Scientist: The target is a bacterial Cro/CI family transcriptional regulator: MIKIQLNELLEKQGRTMYWLAKQSGVRYATIFNLCKQDASKLRLSTIDQICKALGCQPGDLLIYLPDDKQIAKPKSKIKSEKE

The starting minibinder is: GEEEEDETESEEDRMDDEFMEAVVEMAAELSVEEIVRRAEELAAEVGRAFARDIVRYIRERGEEFKRFWAPRD

Predicted starting complex, target first:
């Protein structure tokens, strides 16, 4: 799964979500959804805007966590062999 | 990307964004108690799950919400 570290990046830079919205041009609703870890509608263009505003790389914002690393919820286990 | 996948939710996305923007503007000038009161009224009018989530978030975070989301303070 993808974990979004938006709150952590803003806290480390001493910035607010308000600042981010103004600096990046990303809509407030989108930023709020990211705060809730909801990346279901996240676009590459949105990632671009955020990274430009924060001066970071996409890998600083988004972290891939393999399912087995986050206490995998195996769906009958047969899926682990298909990857 | 910014291109709506199918526009089936573009109007609802706009409503949600407008709600959040209104709440953020309130946070610049109002106390947490007043923000919650007004946001609850707005959320009831729009009837969106997103609006309910915002009200819950503000209630849980209180001053932290203003810290992270309010324009200047």
């Amino acid at each position: 799964m993808i974990k979004i570290q938006l709150n952590e990046l803003l806290e480390k830079q001493g910035r607010t979500m308000y600042w981010l919205a103004k600096q990046s041009g990303v809509r407030y609703a989108t930023i709020f959804n990211l705060c809730k870890q909801d990346a279901s509608k996240l676009r590459l263009s949105t990632i671009d805007q955020i990274c430009k505003a924060l001066g970071c790389q996409p890998g600083d914002l988004l972290i891939y966590l393999p399912d087995d690393k986050q206490i995998a919820k195996p769906k009958s286990k047969i899926k682990s062999e298909k990857e | 990307g910014e291109e709506e996948e199918d526009e089936t939710e573009s109007e609802e996305d706009r409503m949600d964004d407008e709600f959040m923007e209104a709440v953020v503007e309130m946070a610049a000038e109002l106390s947490v108690e007043e923000i919650v009161r007004r946001a609850e009224e707005l959320a009831a009018e729009v009837g969106r799950a997103f609006a309910r989530d915002i009200v819950r978030y503000i209630r849980e975070r209180g001053e932290e919400f203003k810290r992270f989301w309010a324009p200047r303070d």

All structures and binding effects here are computed predictions, not experimental results.

What comes of giving the binder tyrosine in place of Gly1, leucine in place of Tyr57 and isoleucine in place of Trp69?

Colleague: That variant is predicted to bind worse, so the start remains our reference, the best design so far. Gly1 has no steady contact, but Tyr57 in helix 3 rests on target Phe32, and Trp69 in helix 4 meets target Met17, Ile31, Phe32 and Cys35. Smaller side chains may underfill this hydrophobic patch, though the variant's pose is uncertain.

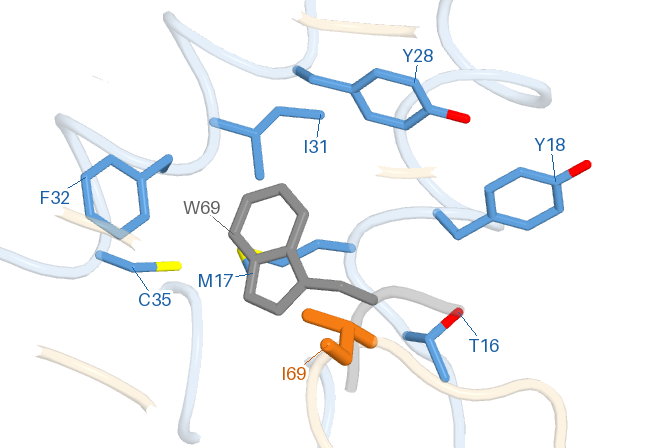
Isoleucine (orange) in place of binder Trp69 (gray), with target residues including Met17, Ile31, Phe32 and Cys35 in blue. Throughout, dashed lines are the polar contacts of just the one model drawn; the discussion ignores those that don't recur across predictions.

Scientist: What about aspartate in place of Glu3, tryptophan in place of Asp17 and glutamate in place of Phe50?

Colleague: Together they are predicted to impair binding, and no reliable pose emerges. In the reference, Glu3 has no lasting partner, Asp17 in helix 1 hydrogen-bonds to the backbone of target Tyr28 and Ala29, and Phe50 in helix 3 covers target Ala29 and Phe32. Losing those bonds or burying a charge could each hurt.

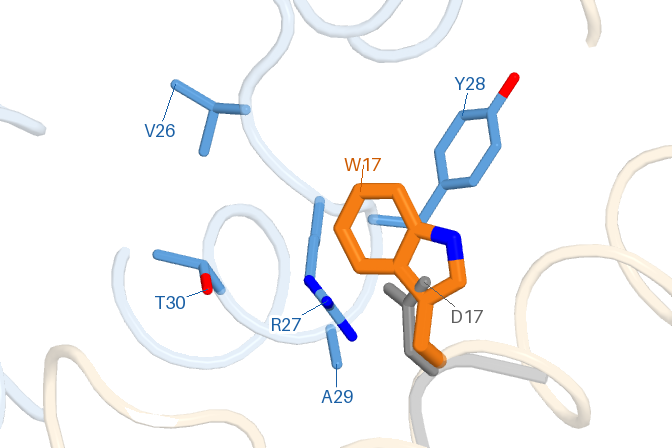
Tryptophan in place of binder Asp17, overlaid on the reference pose near target Arg27, Tyr28 and Ala29.

Scientist: And lysine in place of Glu5, with asparagine in place of Arg72?

Colleague: This is expected to be a weaker binder. Glu5 in helix 1 only grazes target Arg43, and Arg72 in the tail has no steady contact. The new pose is uncertain, and the old contacts offer little explanation.

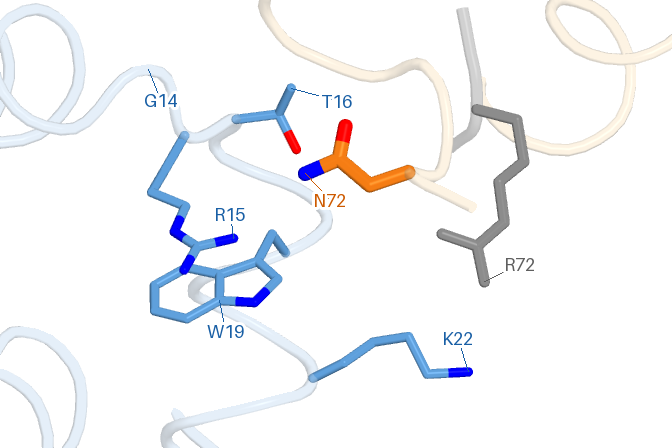
Asparagine in place of binder Arg72, with target Arg15, Thr16 and Trp19.

Scientist: How about serine in place of Asp17 and tyrosine in place of Phe50?

Colleague: Binding is predicted to be about the same, so the reference stays. Serine still touches target Arg27 but loses both backbone hydrogen bonds. Tyrosine keeps the ring packing and hydrogen-bonds to target Asn33 and the Ala29 backbone. A gain may be offsetting a loss.

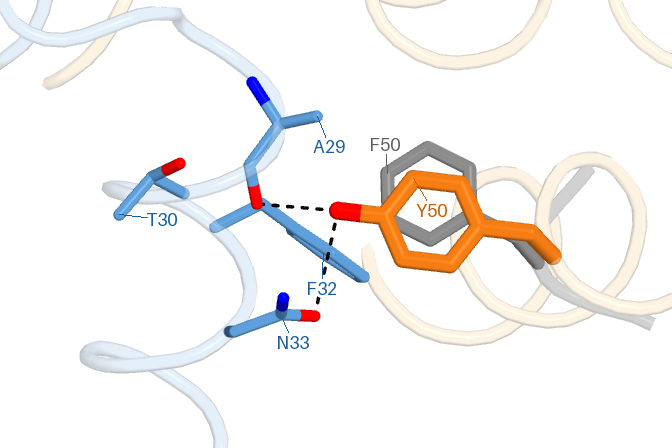
Tyrosine in place of binder Phe50, with target Ala29, Phe32 and Asn33.

Scientist: What do glycine in place of Asp6 and glutamate in place of Asp17 do?

Colleague: They are predicted to improve binding, and this variant becomes the reference. Position 6 in helix 1 has no steady contact either way. The longer Glu17 keeps the backbone bonds and the contact with target Arg27 while also lying against target Tyr28. Binder Trp69 now reaches that tyrosine too, and binder Phe68 gains a backbone hydrogen bond with target Tyr18.

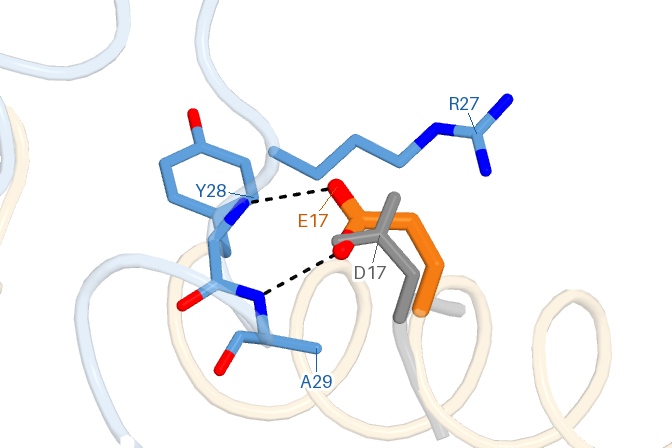
Glutamate in place of binder Asp17, with target Arg27, Tyr28 and Ala29.

Scientist: And arginine in place of Glu17?

Colleague: That edit is computed to be unfavorable. Arginine still touches target Tyr28, but the backbone bonds and the contact with target Arg27 disappear, and the binder shifts. Backbone NH groups need an acceptor, which probably explains why a carboxylate suits this site better.

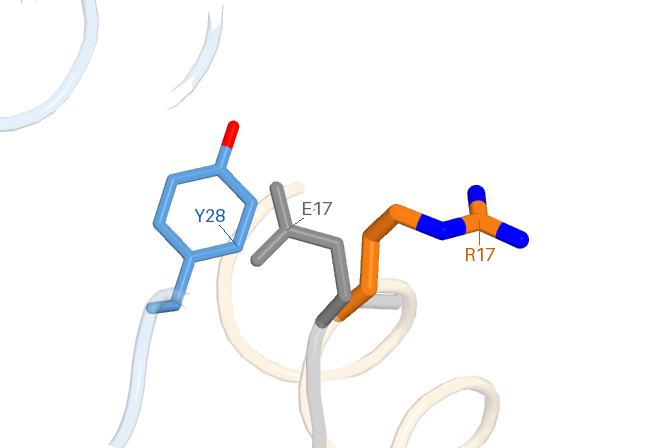
Arginine in place of binder Glu17 beside target Tyr28, with the old binder overlaid on the new pose.

Scientist: What about lysine in place of both Asp53 and Phe68?

Colleague: The variant is predicted to bind far worse and cannot be placed reliably. Asp53 in helix 3 brushes target Phe32 and Lys36, so a lysine there might be repelled. Phe68 in helix 4 leans on target Glu11 and pairs its backbone with target Met17 and Tyr18. This variant cannot separate the two edits.

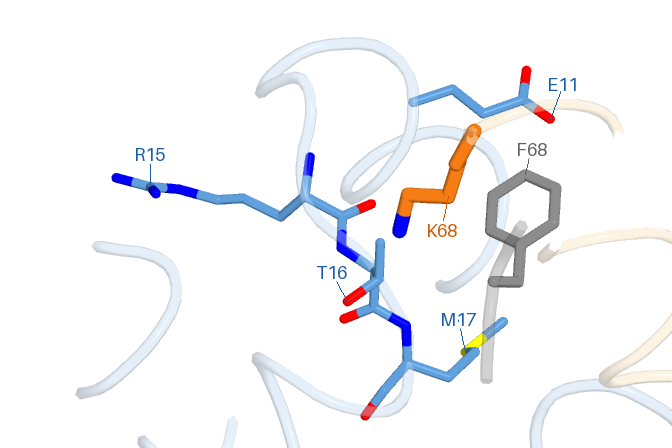
Lysine in place of binder Phe68, overlaid on the reference pose near target Glu11 and Met17.

Scientist: And alanine in place of Glu21, valine in place of Ile54 and lysine in place of Phe68?

Colleague: This is expected to be a stronger binder, and all three edits enter the reference. Lys68 keeps the backbone pairing and adds a salt bridge to target Glu11 and a hydrogen bond to target Asn7, plausibly suiting that polar spot better than a ring. Ala21 in helix 1 and Val54 in helix 3 retain their contacts with target Tyr28 and Phe32, respectively. No edit earns sole credit, but Lys53 now looks the likelier culprit in the previous variant.

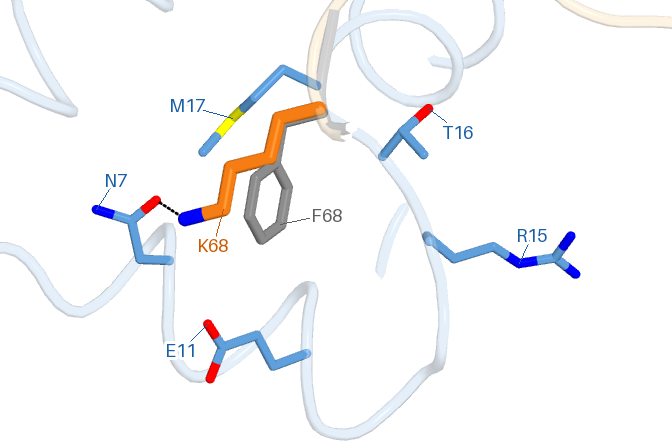
Lysine in place of binder Phe68, with target Asn7, Glu11 and Met17.

Scientist: What follows from arginine in place of Lys68, alanine in place of Pro71 and phenylalanine in place of Arg72?

Colleague: These are predicted to impair binding. Arg68 keeps the salt bridge and touches target Met17 but loses target Asn7. Ala71 still meets target Tyr18, while Phe72 loses arginine's faint contact with it. The missing hydrogen bond or a floppier tail could be responsible.

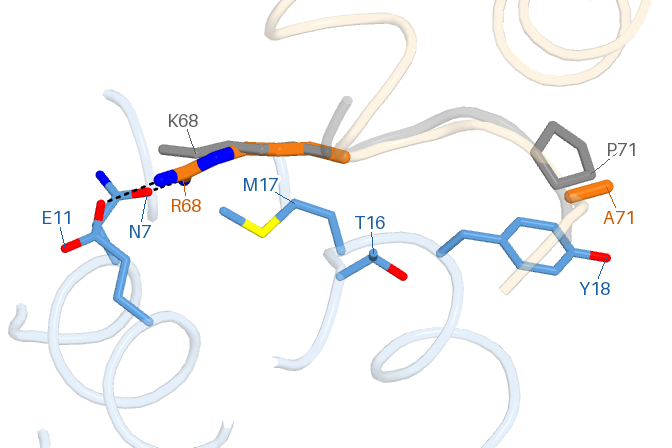
Arginine in place of binder Lys68 and alanine in place of Pro71, with target Asn7, Glu11, Met17 and Tyr18.

Scientist: How about asparagine in place of Asp13, glutamate in place of Asp53 and glutamate in place of Pro71?

Colleague: The combination is computed to be strongly unfavorable, with no dependable pose. In the reference, Asp13 in helix 1 skims target Arg27 and Lys41, Asp53 forms a salt bridge with target Lys36, and Pro71 sits against target Tyr18. Trading proline's ring for a charge may be costly, but any of the three could contribute.

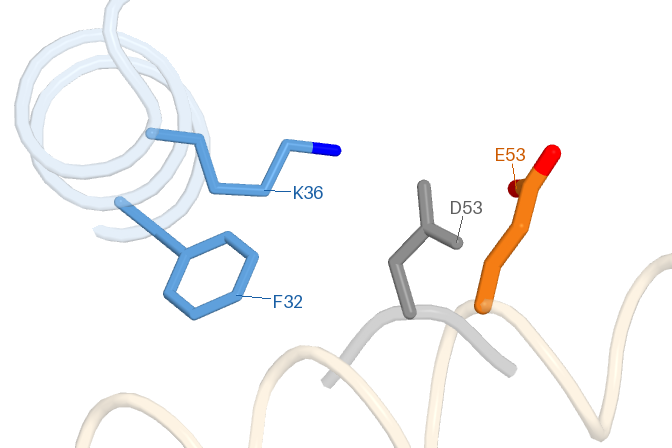
Glutamate in place of binder Asp53, overlaid on the reference pose near target Phe32 and Lys36.

Scientist: What about aspartate in place of Glu17, alone?

Colleague: It is predicted to bind worse. Aspartate keeps the backbone bonds and the contact with target Arg27, but here stops packing against target Tyr28. This isolates a preference for glutamate, whose extra methylene may allow a more comfortable fit.

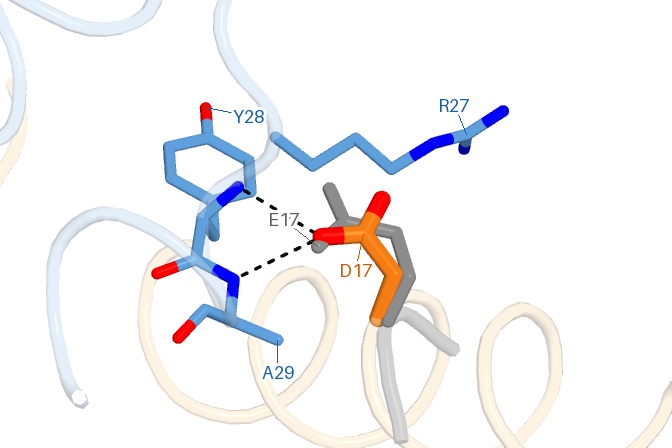
Aspartate in place of binder Glu17, with target Arg27, Tyr28 and Ala29.

Scientist: And tryptophan in place of Ala70, just after helix 4?

Colleague: That is expected to be a far weaker binder. Alanine only grazes target Tyr18, and the variant has no trustworthy pose. A bulky ring may disturb the neighboring binder residues that hold the target.

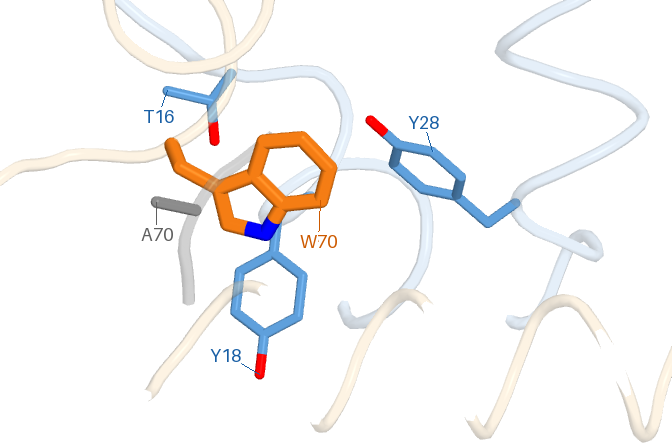
Tryptophan in place of binder Ala70, with target Thr16, Tyr18 and Tyr28.

Scientist: What does proline in place of Arg72 do?

Colleague: It is predicted to improve binding and joins the reference. Where arginine hardly reaches target Tyr18, proline packs against it. Proline rings sit well on aromatic faces, and this one may also stiffen the tail.

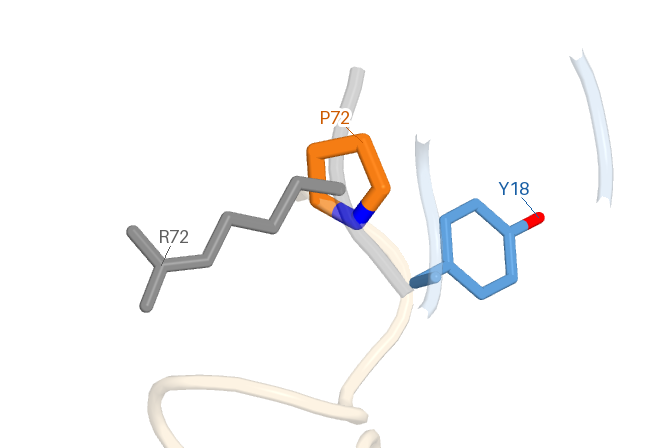
Proline in place of binder Arg72, with target Tyr18.

Scientist: And aspartate in place of Glu5?

Colleague: The edit is computed to be neutral and is not kept. The charge is unchanged, and neither residue holds a contact with the target.

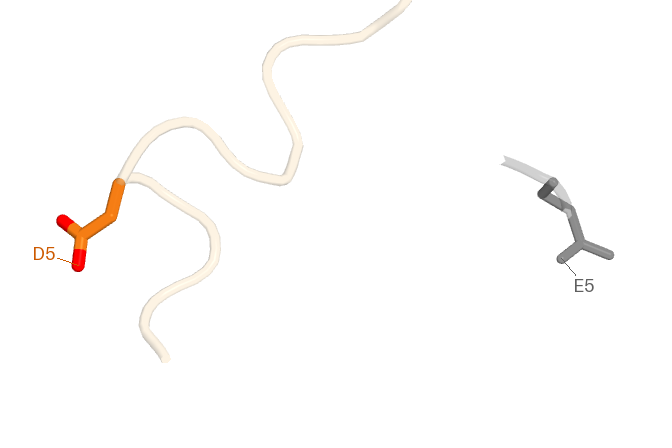
Aspartate in place of binder Glu5, with the old binder overlaid on the new pose and no target residue nearby.

Scientist: What about tryptophan in place of Met20, glutamine in place of Lys68 and methionine in place of Ala70?

Colleague: That variant is predicted to bind far worse. Position 20 in helix 1 still meets target Tyr28 and Phe32, Gln68 keeps the backbone pairing and adds a bond to the target's Met17 backbone, and position 70 still skims target Tyr18. These contacts do not explain the drop.

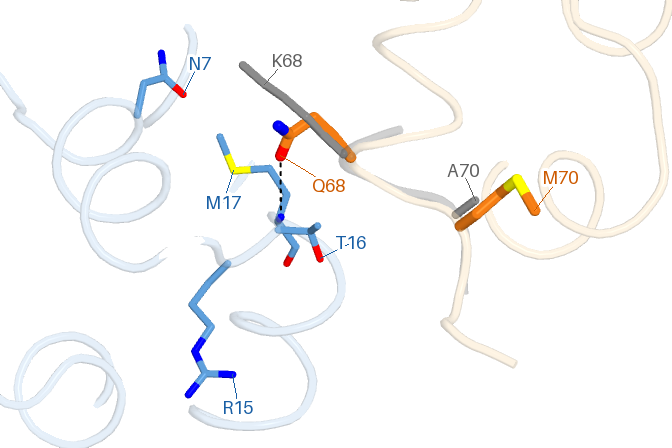
Glutamine in place of binder Lys68 and methionine in place of Ala70, with target Asn7, Thr16 and Met17.

Scientist: And phenylalanine in place of Ala70?

Colleague: It is predicted to impair binding greatly. The ring only brushes target Thr16 and Tyr18. The backbone bond to that tyrosine moves from binder Lys68 to Trp69, and binder Pro72 loses its packing there, suggesting a displaced tail. A new contact between binder Tyr57 and target Lys36 does not appear to compensate.

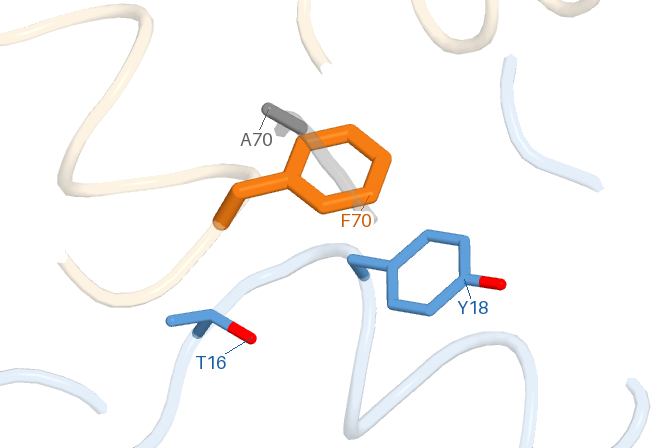
Phenylalanine in place of binder Ala70, with target Thr16 and Tyr18.

Scientist: How about glutamine in place of Asp73, at the binder's C-terminus?

Colleague: This variant is predicted to bind better and becomes the reference. The edit removes a negative charge, but neither residue touches the target steadily, so the contacts leave the gain unexplained.

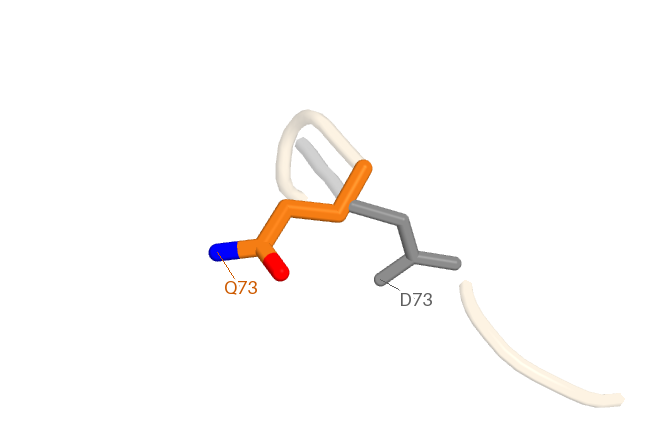
Glutamine in place of binder Asp73, with no target residue close enough to show.

Scientist: And valine in place of Ala70?

Colleague: It is computed to be strongly unfavorable. Valine, like alanine, scarcely touches target Tyr18, but binder Lys68 loses its hydrogen bond to target Asn7. Every larger residue tried here fares badly, so alanine may be preserving the local backbone shape.

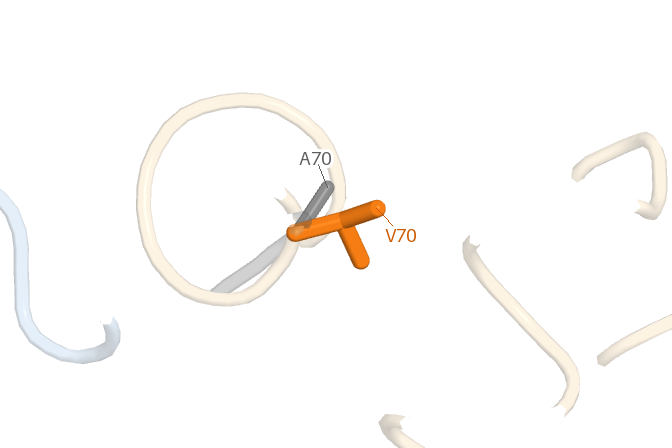
Valine in place of binder Ala70, with no target residue close enough to show.

Scientist: What about glutamate in place of Asp13, aspartate in place of Glu17 and glycine in place of Lys68?

Colleague: This is expected to be a much weaker binder. Position 13 trades a faint contact with target Arg27 for a salt bridge with target Arg43. Asp17 keeps glutamate's contacts, this time including target Tyr28, so that packing may not fully explain the earlier preference. Gly68 keeps the backbone pairing but loses target Asn7 and may loosen helix 4. The blame cannot be assigned to one edit.

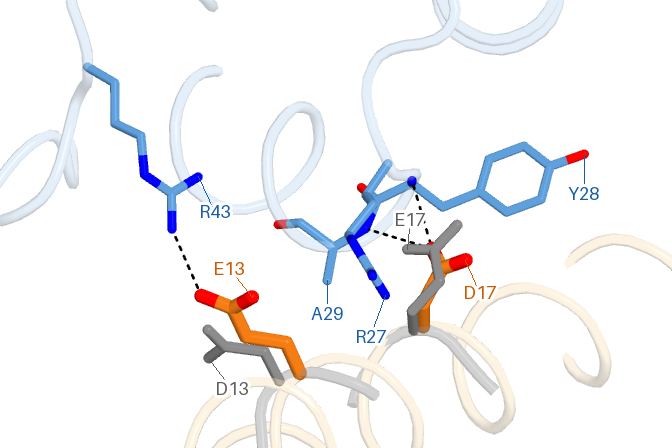
Aspartate in place of binder Glu17 and glutamate in place of Asp13, with target Arg27, Tyr28, Ala29 and Arg43.

Scientist: Which design is best overall?

Colleague: The last reference: GEEEEGETESEEDRMDEEFMAAVVEMAAELSVEEIVRRAEELAAEVGRAFARDVVRYIRERGEEFKRKWAPPQ

It carries Gly6, Glu17, Ala21, Val54, Lys68, Pro72 and Gln73. It is predicted to bind far better than the start, with a confidently modelled interface.

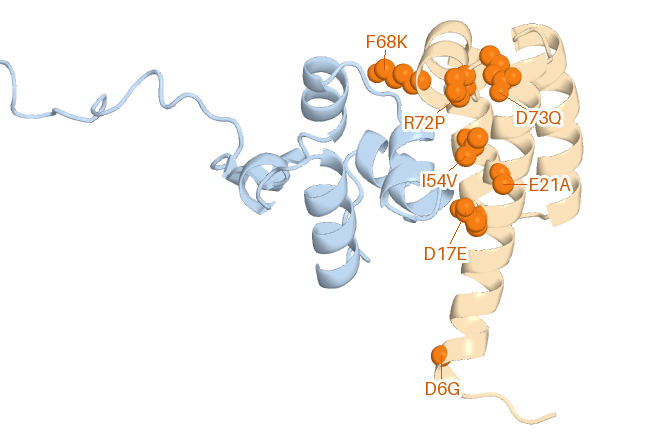
The final complex, with the target pale blue, the binder pale orange and side chains that differ from the start as orange spheres.

Scientist: So what does this target want from a binder?

Colleague: The predictions favor hydrophobic cover around target Tyr28 and Phe32, supplied by binder Met20, Ala21, Val24 and Val54 and the aromatic Phe50, Tyr57 and Trp69, though none is tested alone. They favor glutamate at binder position 17, accepting hydrogen bonds from the target backbone. Binder position 68 pairs its backbone with target Met17 and Tyr18, and lysine there can reach target Asn7 and, less consistently, Glu11. The tail does best with alanine at 70 and prolines at 71 and 72 against target Tyr18.

They disfavor arginine or the shorter aspartate at 17 and, strongly, larger residues at 70. Combined edits suggest, less firmly, avoiding a charge at 50 or 71, a positive charge at 53, and smaller aliphatic side chains at 57 and 69.